The target is a STAS domain-containing protein from Streptomyces.

Target sequence: MTSPASPHHPGAGSLPVIAPQGEFDYGSVPWLREQIDTAADAHGGVILDAGGITFIDSTVFTLILMTHQRTHLRIANLQPRLAQVFGVYGIDRVLNLYPTVDAARTA

Starting minibinder sequence: MTKKEAIRQLVNDMHLYMILKKQGIDEERPKEGLEEQFKEAKKYGIDPEELIEHFKKYLEKIGEYDGTDPDFKEIVEMVEEYLENQ

Here is the predicted structure of the unmutated complex.
């Protein structure tokens, strides 16, 4: 039998999901970092459900990029305007982006 | 979108470019992205010196201002190139 690259696990959703809501800026960074760190420390990664995020500033982008470098970060469900910004600056080529949380769980 | 909102957005775009450049992401794509945003913003009649001052204040607010940073200087030059030709 040819060995698959990794074991199959139907319905696997081992990474925790966090779903922050609203606008995030420099003042929000410590709170958002704590949400991410709490979730990721227990599981070695985290799924950020971005469906409720309506605005982020450049310091929140910094947090996202730094998180990507230190843990397994998957980002799902970006609102169209944020997805457009990611594409304009090529951020989508760096990060693990998914159209839905379900897609992020099963990647 | 108002002029004030456009300035806020451009300041964020300018800082995002700095972040991406300092992290070693290919400079061509992020720079093209910022240039596109400056070109799109021409319709708002933004004073280049006002935009640069807002950018300085934003960087000071977040503890990152350094007027000798070559990336800051590059962005100032881009602002002048794309917005002073009106």
């Amino acid at each position: 039998m040819t060995s698959p690259a990794s074991p199959h696990h139907p319905g696997a959703g081992s990474l925790p999901v966090i779903a922050p809501q609203g606008e995030f800026d420099y003042g929000s960074v410590p709170w958002l970092r704590e949400q991410i760190d709490t979730a990721a420390d227990a599981h070695g990664g985290v799924i950020l459900d971005a469906g409720g995020i309506t605005f982020i500033d450049s310091t929140v982008f910094t947090l996202i990029l730094m998180t990507h470098q230190r843990t397994h970060l998957r980002i799902a469900n970006l609102q169209p305007r944020l997805a457009q910004v990611f594409g304009v600056y090529g951020i989508d080529r760096v990060l693990n982006l998914y159209p839905t949380v379900d897609a992020a769980r099963t990647a | 979108m108002t002029k004030k909102e456009a300035i806020r957005q451009l300041v964020n775009d300018m800082h995002l470019y700095m972040i991406l450049k300092k992290q070693g992401i290919d400079e061509e794509r992020p720079k093209e992205g910022l240039e596109e945003q400056f070109k799109e913003a021409k319709k708002y009649g933004i004073d280049p010196e006002e935009l640069i001052e807002h950018f300085k204040k934003y960087l000071e607010k977040i503890g990152e201002y350094d007027g000798t940073d070559p990336d800051f200087k590059e962005i100032v030059e881009m602002v002048e190139e794309y917005l002073e030709n009106q």

All structures and effects described here are computed predictions, assessed at the binding interface, rather than measurements.

## G33->A

What does adding a methyl group in the binder's second helix do? G33->A is predicted to be neutral. Glycine only grazes the target's V88 and Y89, whereas alanine rests against them, and the binder's R29 loses contact with target R93. The closer fit brings no net gain, so the starting design remains the parent sequence.

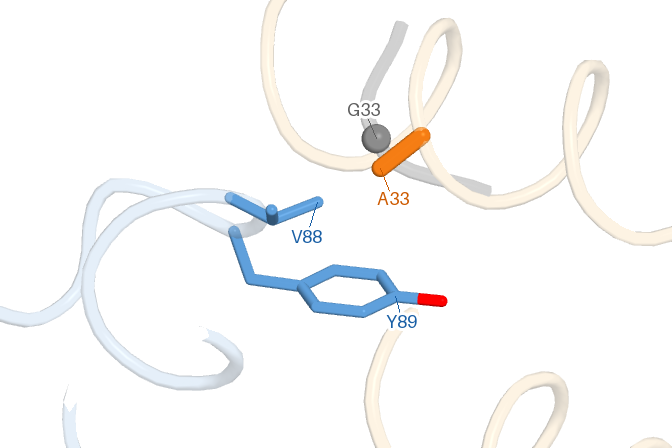
G33->A beside target V88 and Y89, with the old side chain gray, the new one orange and target residues blue. Only one of the repeated predictions is pictured each time, with dashes for its possible hydrogen bonds; the discussion ignores those that don't recur across predictions.

## I62->M

Can methionine stand in for isoleucine in the binder's third helix? With I62->M, the modelled interface deteriorates sharply. Both residues lie against the target's Y26 and T59, while binder R29 again parts from target R93. These contacts hardly explain so large a drop, but compact, branched isoleucine may fit better than a flexible chain.

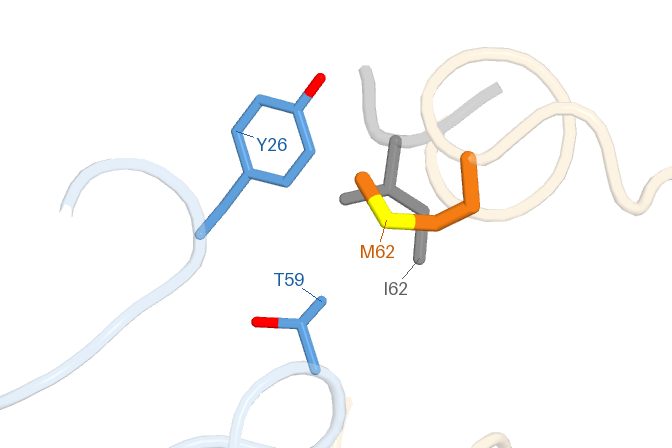
I62->M with target Y26 and T59.

## G33->R

How does a long, charged side chain fare at binder position 33? The G33->R mutant is a poorer predicted binder. Arginine reaches the target's V88 and Y89, as alanine does, but binder R29 loses both its hydrogen bond to the V88 backbone and its contact with target R93. The extra bulk or charge may disturb this corner.

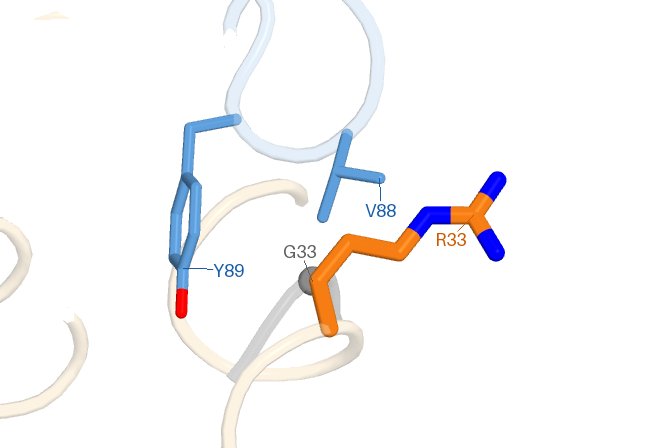
G33->R with target V88 and Y89.

## P30->A

What happens when alanine replaces the proline in the binder's second helix? The predicted effect of P30->A is positive. Either residue merely brushes the target's Y89, and binder R29 loses contact with target R93, so the contacts do not explain the gain. Alanine may simply suit the helix better. This mutant becomes the parent sequence.

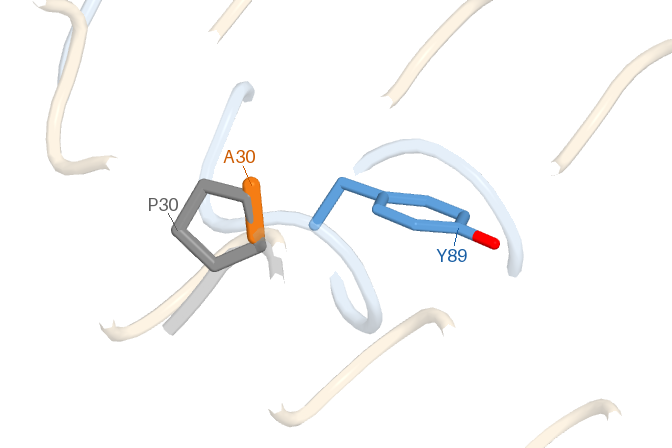
P30->A near target Y89.

## Q23->L

What if a polar residue in the binder's first helix turns hydrophobic? The Q23->L mutant is predicted to bind more tightly. Glutamine hydrogen-bonds to the target's Q69, while leucine gives that up to settle against target L65. Covering nonpolar surface appears to be worth more here than a bond that water could also supply. The parent sequence now carries both P30->A and Q23->L.

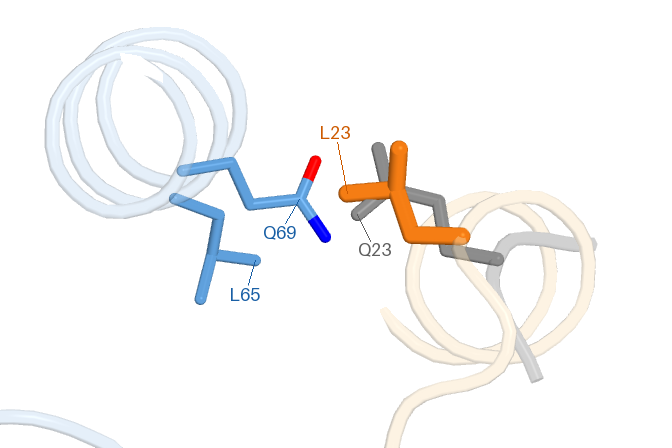
Q23->L with target L65 and Q69.

## Y58->W

Does a larger aromatic ring matter in the binder's third helix? Y58->W leaves the modelled interface about as good as before. Tyrosine hydrogen-bonds to the target's D57 and S58, whereas tryptophan leans on target D57 and T59. The added surface contact may offset the lost bonds. The parent sequence keeps tyrosine.

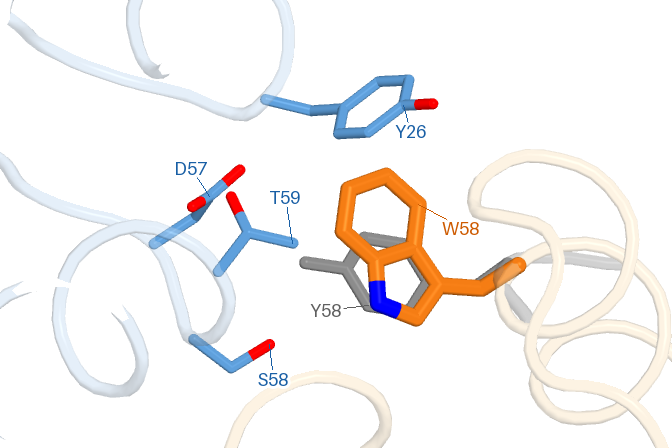
Y58->W with target D57, S58 and T59.

## N12->Q

What comes of lengthening an amide side chain in the binder's first helix? The predicted effect of N12->Q is negligible. Like asparagine, glutamine touches the target's D57 and hydrogen-bonds to the side chain and backbone of target S58, though it sits less snugly against that serine. Binder L23 also gains contact with target Q69. Preserving the bonds seems sufficient, and the change is not kept.

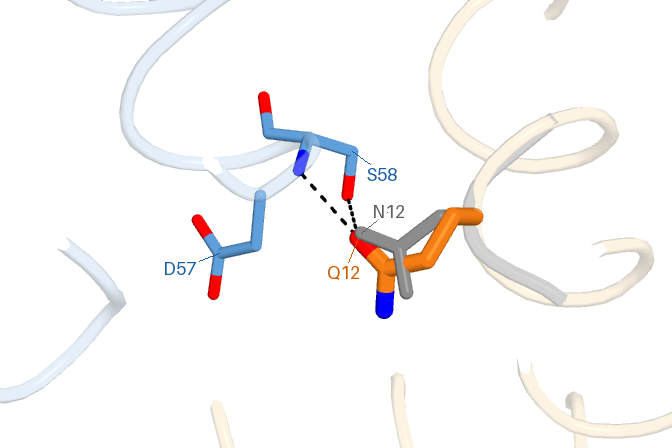
N12->Q with target D57 and S58.

## R29->K

Are arginine and lysine interchangeable in the binder's second helix? R29->K is predicted to be neutral. Arginine hydrogen-bonds to the backbone of the target's G87 and V88 and lies against the like-charged target R93. Lysine drops all of these and meets target G90 instead, which suggests those bonds are replaceable. Arginine stays in the parent sequence.

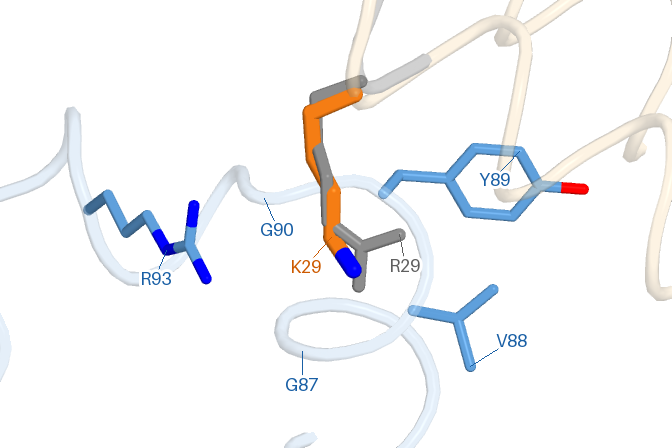
R29->K with target G87, V88, G90 and R93.

## I62->H

How does a polar ring do at binder position 62? The I62->H mutant is predicted to bind far more weakly. Histidine still meets the target's Y26 and T59, while binder N12 fits less closely against target S58. With the same partners retained, the likely problem is the ring's shape or polarity.

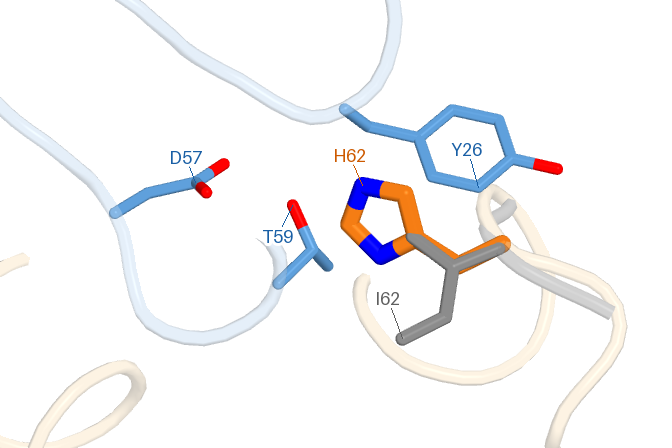
I62->H with target Y26 and T59.

## L23->E

What does a negative charge do at binder position 23? L23->E is predicted to be deleterious. Glutamate leaves the target's L65 and hydrogen-bonds to target Q69, as the original glutamine does. This supports the idea that the nonpolar contact is the more valuable one.

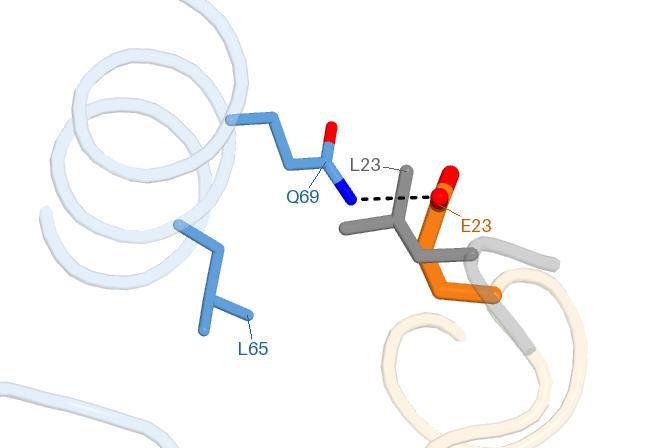
L23->E with target L65 and Q69.

## L20->A

What follows from shortening a leucine in the binder's first helix? L20->A gives a much poorer predicted binder. Leucine nestles among the target's L65, Y89 and I91, but alanine makes no lasting contact. Binder L16 also loses target I91 and picks up target S58. The smaller residue probably leaves a gap in the hydrophobic center of the interface.

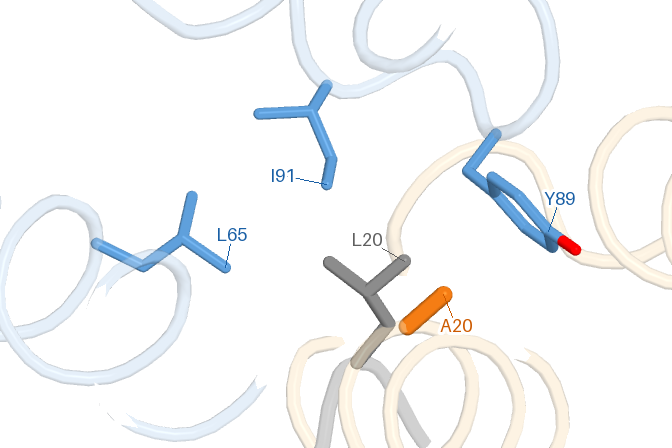
L20->A with target L65, Y89 and I91.

## L34->Y

How does tyrosine compare with leucine in the binder's second helix? The predicted effect of L34->Y is negative. Neither residue does more than skim the target's Y89. Elsewhere, binder H15 gains contact with target T59 and binder N12 loses it with target D57. Direct contacts offer no explanation, though the larger ring may nudge the binder's helices.

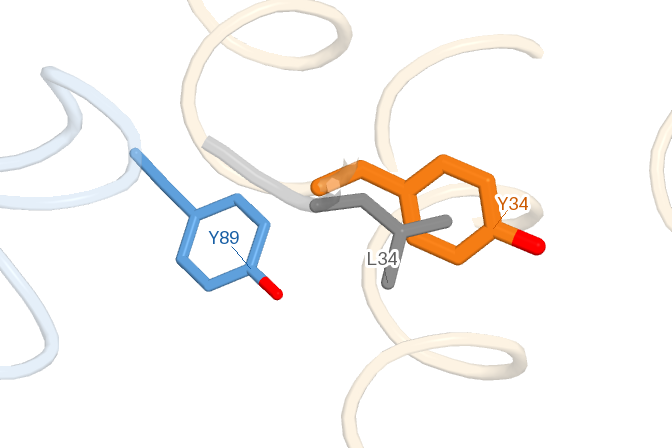
L34->Y near target Y89.

## N12->D

What if the amide at binder position 12 becomes an acid? The N12->D mutant is predicted to bind about as well as the parent sequence. Aspartate keeps asparagine's contacts, including the hydrogen bonds to the target's S58, while bringing a like charge near target D57. As with glutamine, the bonds seem to matter more than which residue makes them. The change is not carried forward.

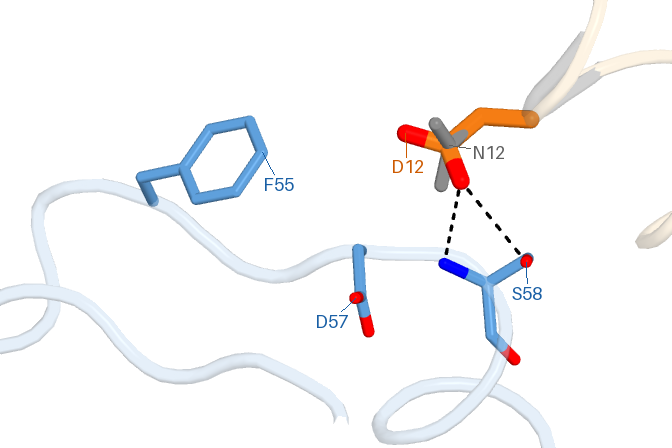
N12->D with target D57 and S58.

## L23->K

And what does a positive charge do at binder position 23? The L23->K mutant is predicted to bind more weakly. Lysine trades the target's L65 for a hydrogen bond to target Q69, and binder I19 loses contact with target T62. Glutamine, glutamate and lysine all trail leucine, which points to hydrophobicity rather than the sign of the charge.

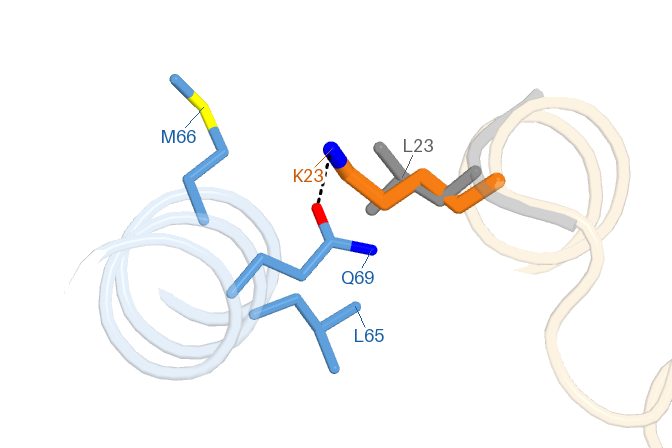
L23->K with target L65 and Q69.

## I62->Y

How does a large aromatic side chain fare at binder position 62? The predicted effect of I62->Y is strongly negative. Tyrosine touches the target's Y26 and T59 just as isoleucine does, so the contacts alone give no reason. Taken with methionine and histidine, the result suggests a site suited to isoleucine's compact, branched shape.

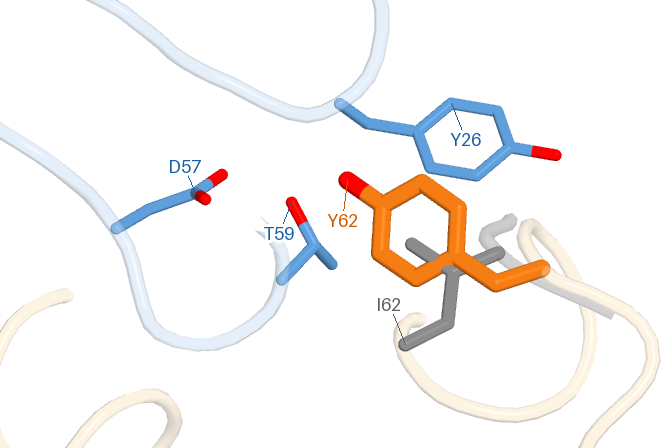
I62->Y with target Y26 and T59.

## H15->F

Can one ring substitute for another in the binder's first helix? The modelled interface deteriorates greatly with H15->F. Histidine both touches and hydrogen-bonds to the target's S58. Phenylalanine lies against target S58 and T59 but cannot make that bond, and it may leave the serine covered yet short of a polar partner.

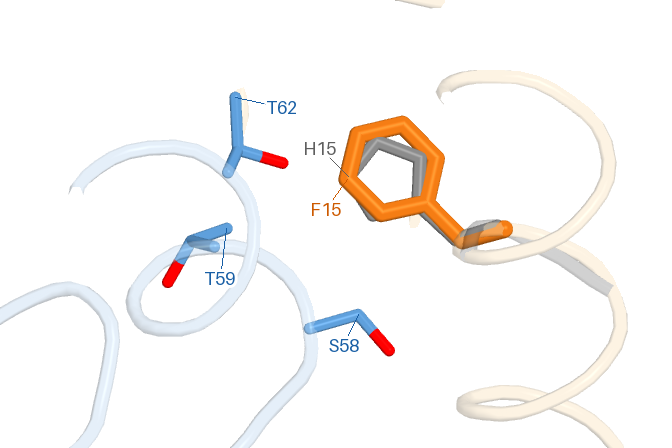
H15->F with target S58 and T59.

## R29->D

What does reversing the charge at binder position 29 do? R29->D is predicted to be highly deleterious. Aspartate forms a salt bridge with the target's R93 but gives up the backbone hydrogen bonds to target G87 and V88. Lysine loses those bonds at no predicted cost, so aspartate's short reach or its negative charge near backbone carbonyls is the likelier cause.

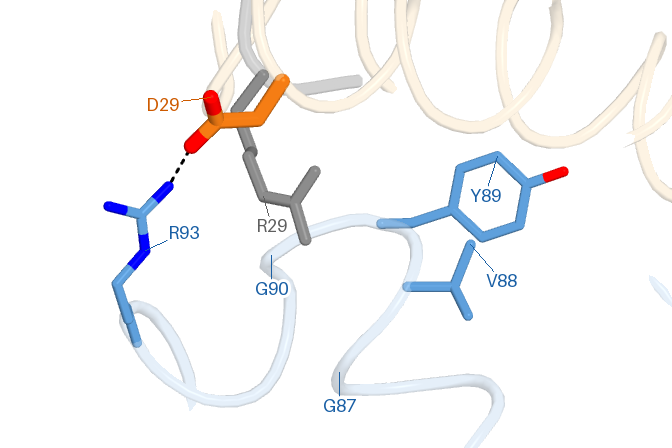
R29->D with target G87, V88 and R93.

## What the predictions favor

The best design carries P30->A and Q23->L. It is a far better predicted binder than the starting design, and its interface is modelled with confidence.

Final sequence: MTKKEAIRQLVNDMHLYMILKKLGIDEERAKEGLEEQFKEAKKYGIDPEELIEHFKKYLEKIGEYDGTDPDFKEIVEMVEEYLENQ

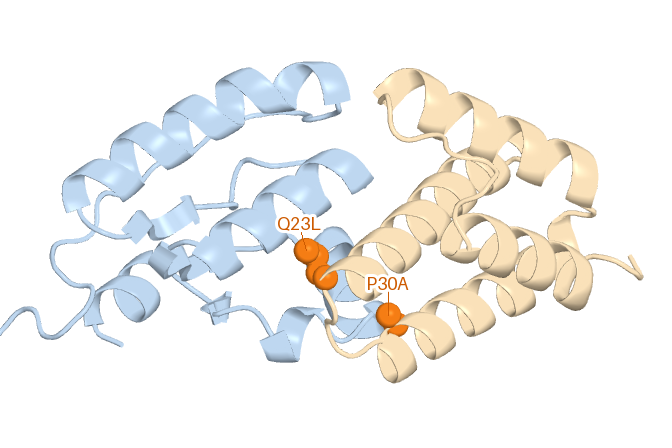
The final complex, with the target pale blue, the binder pale orange and the side chains that differ from the start as orange spheres.

The predictions favor hydrophobic side chains over the target's F61, T62, L65, Y89, I91 and V94. Binder L16, I19, L20, L23 and I25 supply them, though only positions 20 and 23 are tested. Position 20 seems to need leucine's bulk, and position 23 does better with leucine than with polar or charged residues.

Around target D57 and S58, the models favor hydrogen-bonding partners: histidine at binder position 15, and asparagine, glutamine or aspartate at 12. Binder position 58 accepts tyrosine or tryptophan, while 62, facing target Y26 and T59, prefers isoleucine to every alternative tried.

Near target G87 to R93, they favor a long, positive side chain at binder position 29, alanine at 30 and a small residue at 33. Binder D13 also hydrogen-bonds to target Y89, and binder D26 forms a salt bridge with target R93, both untested.

The choices to avoid in the binder are phenylalanine at 15, alanine at 20, aspartate at 29, arginine at 33, tyrosine at 34, and methionine, histidine or tyrosine at 62. A new hydrogen bond or salt bridge does not by itself make a better predicted binder.